# Interface mutations in a minibinder against a CENP-V/GFA domain protein

The starting design is a helical minibinder of 93 residues, modelled against a CENP-V/GFA domain-containing protein from Paremcibacter congregatus. All structures and outcomes here are computed predictions, with no affinity measurements behind them.

Target sequence: MICQSMTKEQADLPNRMTFSITQETYSARCLCGRIELHAQGDGQNVTLCHCDWCKRSSGAAFVPWVTFAKEDFVVTKGALKLFSSGAISERGFCPDCGATLTFHFPKTVDIALGAFDDPEAFRAKKHIWTSQQLPQIEFIDGLPRSEHE

Starting binder sequence: QNISAENVERFRQRYERLMGHPEEFSAELVRQMIATLQRMLAETSDPEEREYIELMLKVLRSMLREGEVTPPNHMGLKRMYDLLMAQVARNNQ

The predicted pose of the binder on its target:
Amino acid sequence: MICQSMTKEQADLPNRMTFSITQETYSARCLCGRIELHAQGDGQNVTLCHCDWCKRSSGAAFVPWVTFAKEDFVVTKGALKLFSSGAISERGFCPDCGATLTFHFPKTVDIALGAFDDPEAFRAKKHIWTSQQLPQIEFIDGLPRSEHE
Amino acid sequence: QNISAENVERFRQRYERLMGHPEEFSAELVRQMIATLQRMLAETSDPEEREYIELMLKVLRSMLREGEVTPPNHMGLKRMYDLLMAQVARNNQ
């Protein structure tokens, strides 16, 4: 029965991979709405990154990231501007409104938590790069901490 | 062809030393890690292992060019290490 009900969402995805209706699907967007992203499945790892690169690129004290496998991610509207920020990584943003959106690695894409339409779907699991954490920002969440990645 | 257990363990030990104390950068340690990865690359015909090894080499060589661990210039090394070790484990089953 499920096989015969191929959904409109799968048919409506523009020139992208076909998403399964049996997995959770999430939408994210930039501030101006010119870029829309879709991701599927559970976020593999939700981290709060305190590294200097994340702070510089976003202008925030830290960035919460939700990690997806690259095959579970698609840009559904517009196009990301990409900036190389490491030997094997790139940062995606909206060139029109400046929104920080993605952090790309060879096998995964991180999406900024605040870009999701429903950010409360995700719970932080860990702080990373705490060696670069701003000391005036305190957390009492009890989450595991790593000085580096 | 499989990566030798000796080279996997040698790389693991050096990886843990680097990531346990990244602020104590050692060009010698990074060069030793590069040399071990090059040996591992010569030992494997698995395209996934080769891909992960080549990406780690790219990160480690970048660190040598800068002459220091500039956090976070080793960004992505852990992600590739975890993938490589998982693939090595699968190939040994």

The binder sits mainly on its third and fourth helices. Helix 3 lies against the target's loop residues Ile88, Pro106 and Lys107. Helix 4 begins at the target's Cys51, Trp53 and Trp129, then passes Phe105 and the acidic Asp110 and Glu149. Each mutant is compared with the baseline, the best design up to that point.

(1) Val59, in helix 3 against the target's Ile88, is changed to Tyr. Predicted binding is much weaker. The ring still meets Ile88, but the binder's Met75 loses the target's Trp53 and Trp129, suggesting that the extra bulk displaces helix 4.

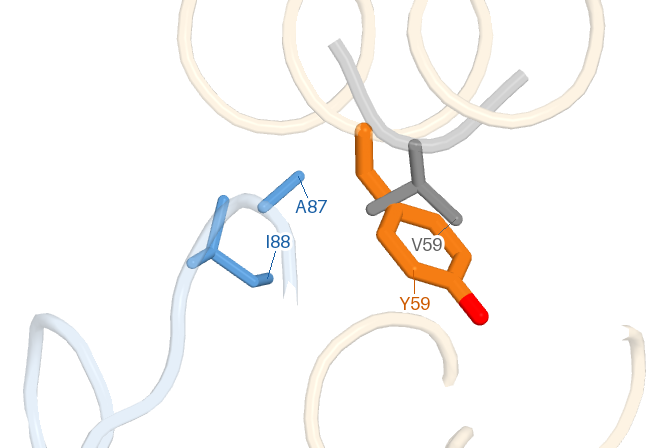
Val59 to Tyr beside Ala87 and Ile88, with the old side chain gray, the new one orange and target residues blue. Throughout, dashed lines are the polar contacts of just the one model drawn; only those that persist from model to model count as bonds in the text.

(2) Glu51 to Ile replaces a helix 3 residue that forms a salt bridge with the target's Lys107. The mutant is disfavored by the calculation. Isoleucine makes no lasting contact, so the charge pair probably goes uncompensated.

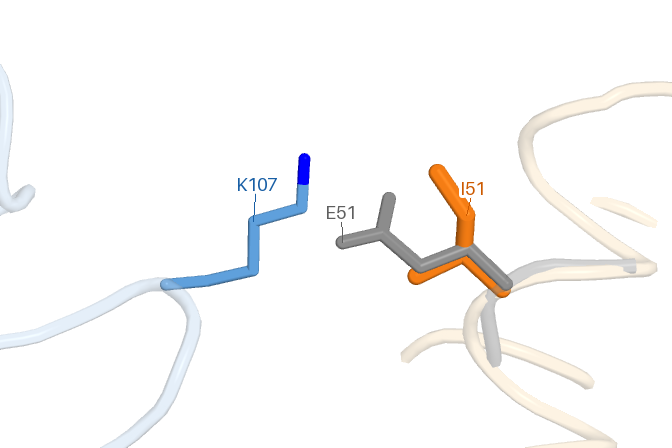
Glu51 to Ile, with the target's Lys107.

(3) Arg79 to Gln and Leu83 to Tyr both fall in helix 4. The arginine touches the target's Phe105, Thr108, Asp110 and Glu149, and the leucine rests on its Lys107. This mutant is expected to be a stronger binder and becomes the baseline. Gln79 gives up salt bridges to the two acids but keeps a hydrogen bond to Thr108 and adds one to the Lys107 backbone, while Tyr83 lies against that lysine. A closer fit to this loop may explain the gain, though neither mutation is tested alone.

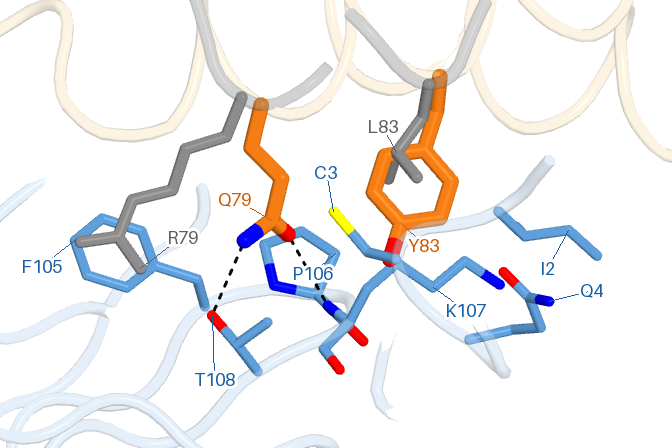
Arg79 to Gln and Leu83 to Tyr, near target residues Phe105 to Thr108.

(4) Pro22 to Lys, Met80 to Ile and Tyr83 to Asp alter residues touching, respectively, the target's Trp129 and His148, its Pro106 and its Lys107. The mutant comes out far behind in the prediction. Lys22 finds no partner, Ile80 shifts to the target's Ile88 and Asp83 only grazes Lys107. Lost packing at any of these sites could be responsible.

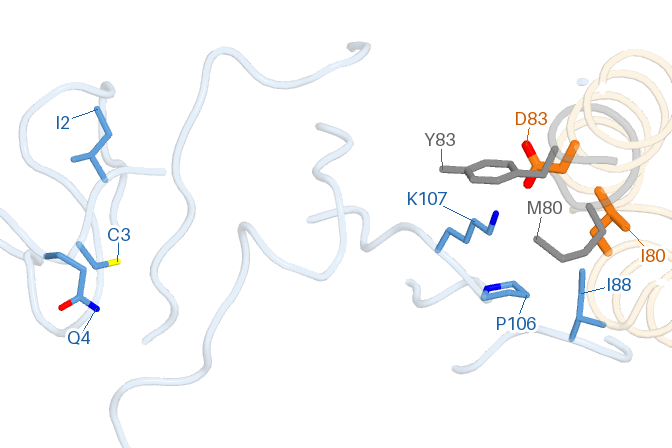
Met80 to Ile and Tyr83 to Asp, with the target's Ile88, Pro106 and Lys107.

(5) Met19 to Ala, Val59 to Phe and Asn73 to Trp affect a faint contact with the target's His148 and packing against its Ile88 and Trp53. Together they are expected to reduce affinity greatly. Ala19 loses touch, Trp73 hardly reaches Trp53 and Phe59 stays on Ile88. Crowding at 59 is plausible, as with tyrosine, but is not isolated here.

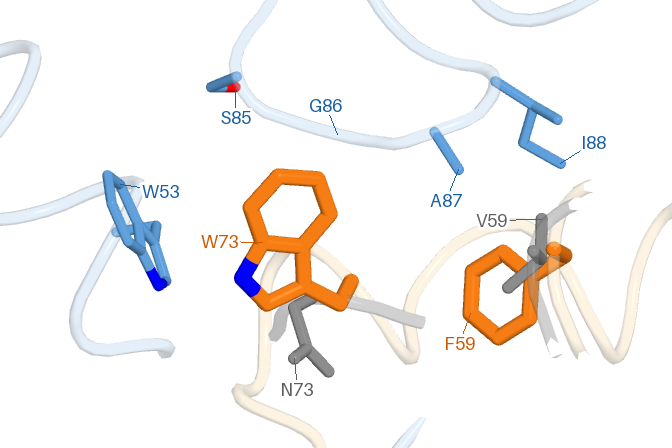
Asn73 to Trp and Val59 to Phe, with the target's Trp53 and Ile88.

(6) Val59, still against the target's Ile88, is changed to Trp. Predicted binding is much weaker. Trp59 keeps that contact, but the binder's Leu55 loses it, and Pro71 and Pro72 leave the target's tryptophans. The site appears too tight for an aromatic ring.

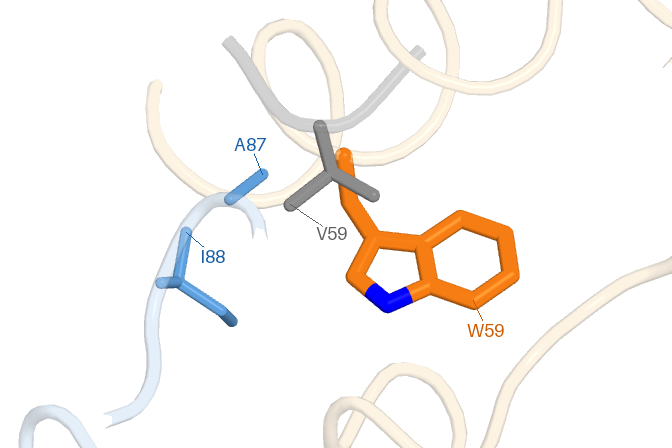
Val59 to Trp, with the target's Ala87 and Ile88.

(7) Glu51 to Lys reverses the charge paired with the target's Lys107. The calculation strongly disfavors it, and no reliable binding arrangement emerges. Repulsion between the lysines would explain why this costs more than isoleucine does.

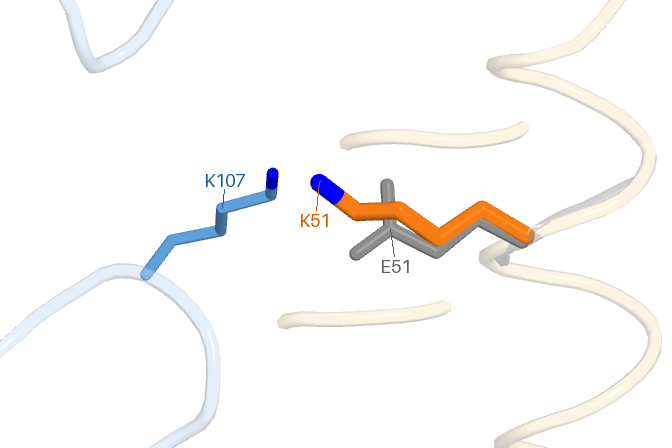
Glu51 to Lys, overlaid on the earlier pose beside the target's Lys107.

(8) Lys78, in helix 4 alongside the target's Glu149, becomes Ser. The mutant is expected to be a weaker binder. Serine retains the contact and adds a hydrogen bond, but a long, positive side chain may better suit this acidic neighborhood.

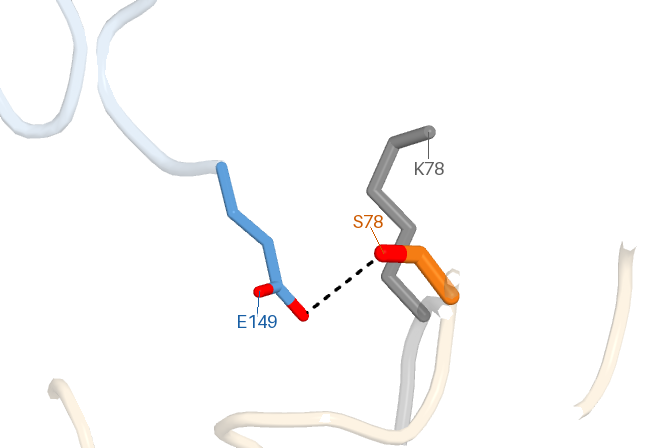
Lys78 to Ser, with the target's Glu149.

(9) Glu23, a loop residue that just brushes the target's His148, becomes Thr. The mutant falls far behind in the prediction and cannot be placed with confidence. So slight a contact does not explain the loss.

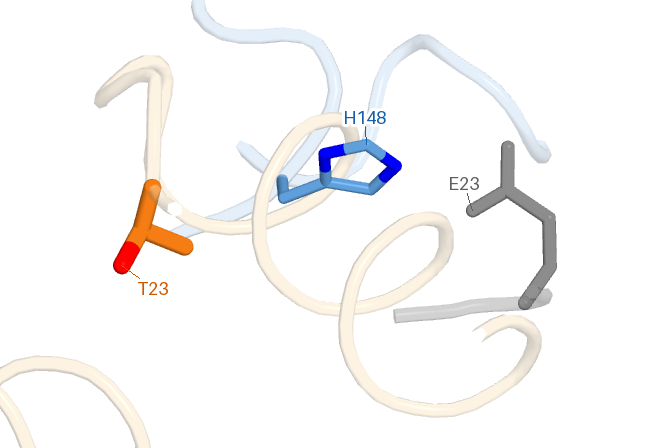
Glu23 to Thr, overlaid on the earlier pose near the target's His148.

(10) Leu55 to Tyr enlarges a helix 3 residue resting on the target's Ile88 and Pro106. Predicted binding is much weaker. Tyrosine touches both, yet the binder's Met75 and Gln79 lose packing, so the ring probably disturbs how helix 4 sits.

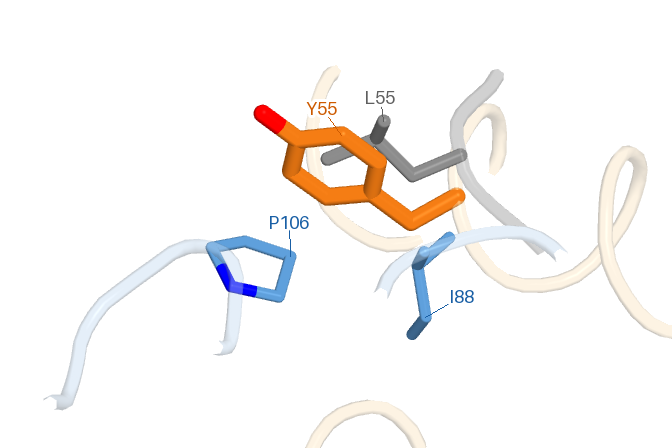
Leu55 to Tyr, with the target's Ile88 and Pro106.

(11) Pro72, early in helix 4 against the target's Trp53, becomes Trp. The mutation is expected to enhance affinity and is carried forward. Trp72 keeps that contact, reaches the target's Ser85 and Gly86, and hydrogen bonds to the Ser85 backbone, while the binder's Asn73 bonds to the target's Ala87 backbone. The larger side chain seems to engage a strand that proline cannot reach.

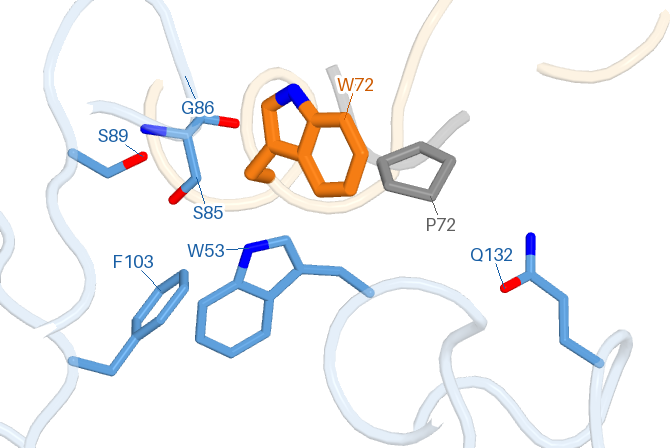
Pro72 to Trp, with the target's Trp53, Ser85 and Gly86.

(12) Thr70, in the loop before helix 4 and without a persistent target contact, becomes Asn. The mutant is disfavored by the calculation. Asn70 only skims the target's Trp53, and the binder's Trp72 and His74 lose contacts, perhaps because the start of the helix shifts.

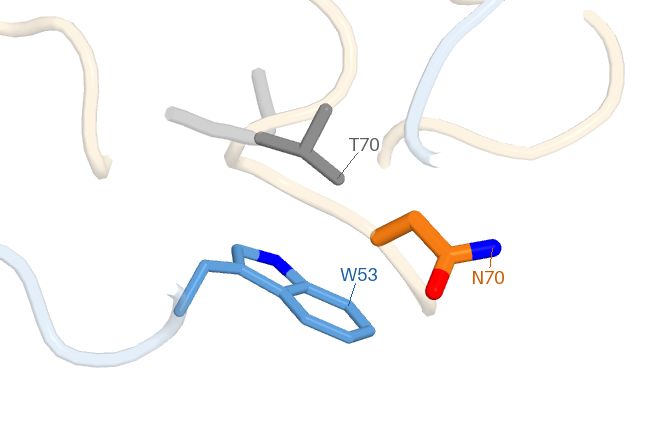
Thr70 to Asn near the target's Trp53, with the old binder overlaid on the new pose.

(13) Leu55 to Asp and Tyr83 to Asp replace residues packed against the target's Ile88 and Pro106, and its Lys107, respectively. The mutant is expected to be a much weaker binder. Asp83 forms a salt bridge with Lys107, but Asp55 loses Pro106 and puts a charge against Ile88. The new charge pair apparently cannot replace the nonpolar packing.

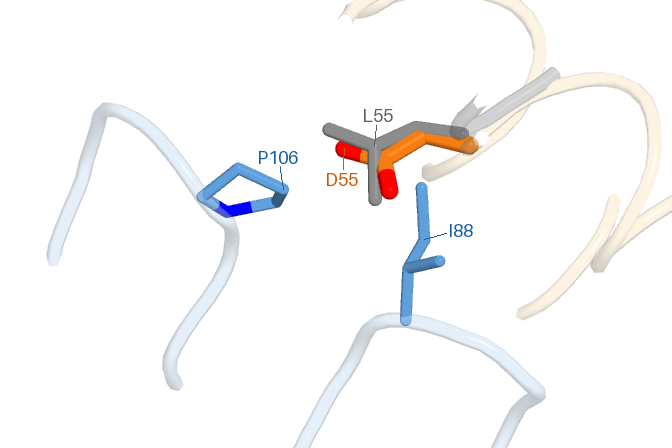
Leu55 to Asp, with the target's Ile88 and Pro106.

(14) Glu23 to Gln, Pro71 to Asp and Gln79 to Glu are combined. The old residues respectively brush the target's His148, lie on its Cys51 and Trp129, and hydrogen bond to its Lys107 and Thr108. The calculation strongly disfavors the mutant and yields no dependable pose. An acid on the nonpolar patch, another near the target's Asp110 or the lost charge at 23 could each contribute.

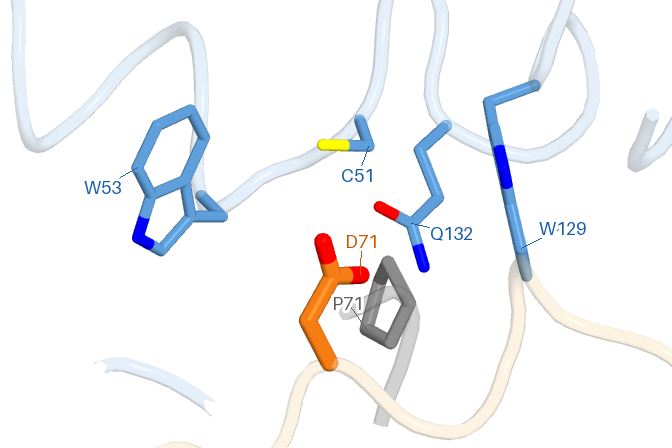
Pro71 to Asp, overlaid on the earlier pose beside the target's Cys51, Trp53 and Trp129.

(15) Glu23 to Asp and Ser62 to Thr alter marginal contacts with the target's His148 and Ala87. Predicted binding is essentially unchanged, and the baseline stays. Thr62 settles against Ala87, while Asp23 has no stable contact. Unlike threonine or glutamine, aspartate preserves the charge at 23, which may be why it is tolerated.

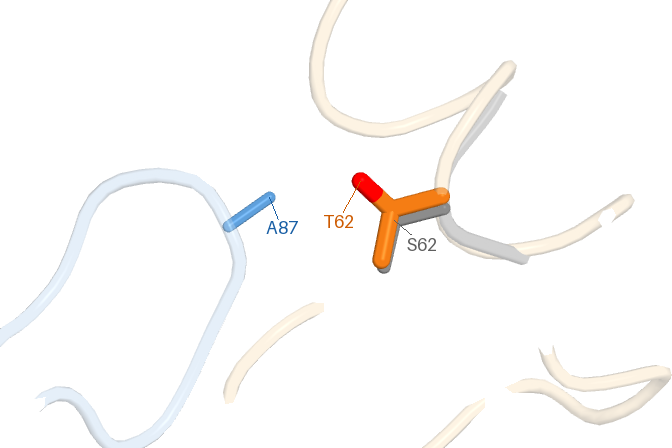
Ser62 to Thr, with the target's Ala87.

(16) Trp72 to Glu, His74 to Tyr and Met75 to Lys rework the start of helix 4. The old residues touch, in turn, the target's Trp53, Ser85 and Gly86, its Trp129 and Glu149, and its Phe105 and Glu149. The mutant comes out ahead in the prediction and becomes the baseline. Glu72 keeps the tryptophan's neighbors and forms a salt bridge with the target's Arg91, Lys75 forms one with its Asp110, and Tyr74 extends to its His148. Matching charges without sacrificing packing probably helps, although the credit cannot be divided.

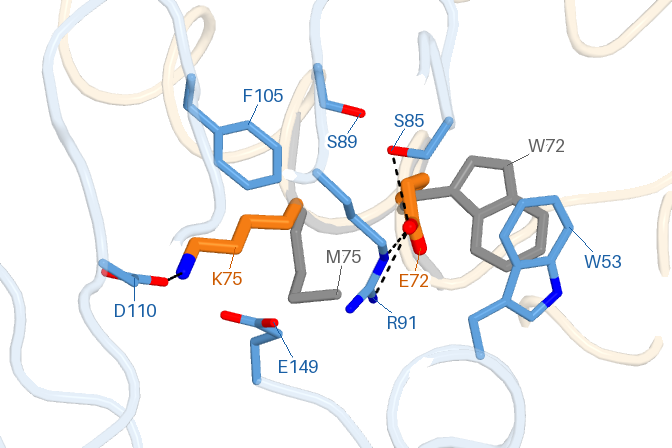
Trp72 to Glu and Met75 to Lys, with the target's Trp53, Ser85, Arg91 and Asp110.

(17) Val59 to Thr, Lys75 to Glu and Tyr83 to Gln change residues contacting, in turn, the target's Ala87 and Ile88, its Phe105, Asp110 and Glu149, and its Lys107. They are expected to reduce affinity. Gln83 stays on Lys107, but Thr59 makes only light contact, and Glu75, despite a hydrogen bond to the target's Trp129, loses the salt bridge and sits close to Glu149. Repulsion and looser packing may both contribute.

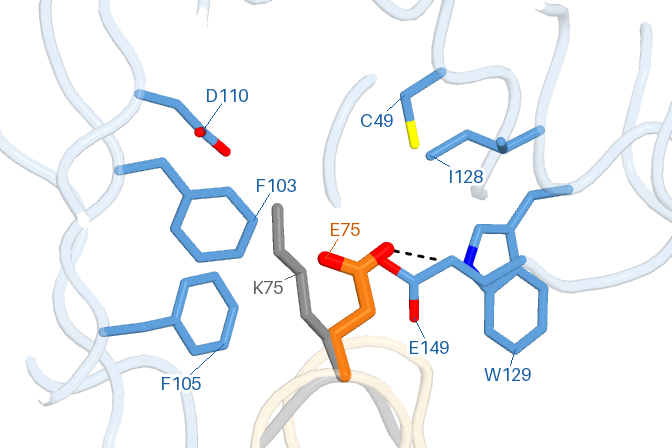
Lys75 to Glu, with the target's Phe105, Asp110, Trp129 and Glu149.

The best design overall is mutant 16, which carries Pro72 to Glu, His74 to Tyr, Met75 to Lys, Arg79 to Gln and Leu83 to Tyr. Its interface is modelled with confidence, and its predicted binding is much stronger than that of the starting design.

Final binder sequence: QNISAENVERFRQRYERLMGHPEEFSAELVRQMIATLQRMLAETSDPEEREYIELMLKVLRSMLREGEVTPENYKGLKQMYDYLMAQVARNNQ

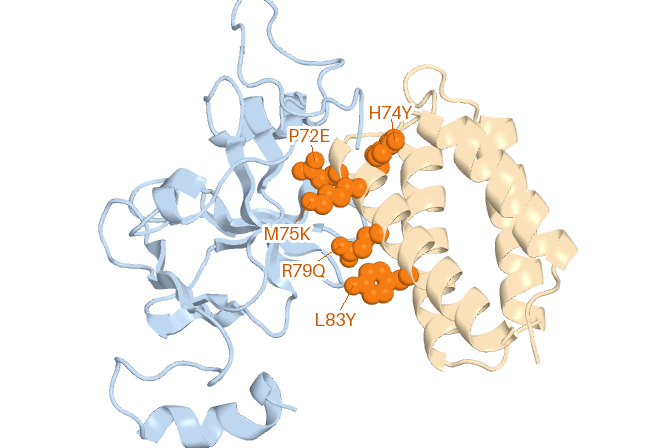
The final complex, with the target pale blue, the binder pale orange and side chains that differ from the start as orange spheres.

Against the target's Ile88 and Pro106, the predictions favor modest aliphatic side chains, Leu55 and Val59, supported by Met80. Aromatic rings at 55 or 59 are best avoided, as is an acid at 55. Around the target's Lys107, they favor a hydrogen-bonding Gln79 together with Tyr83. They also prefer an acid at binder position 51 to isoleucine or lysine, although its salt bridge is not a steady feature of the final model.

At the start of helix 4, the predictions favor Pro71 and Tyr74 against the target's Trp129, and a residue at 72 long enough to reach its Ser85. The favored charges complement the target's own, with Glu72 facing Arg91, Lys75 facing Asp110 and Lys78 beside Glu149, while every mutant that adds an acid at 71, 75, 79 or 83 falls behind, always alongside other mutations. Thr70 and an acid at 23 also appear worth keeping, despite their limited contact with the target.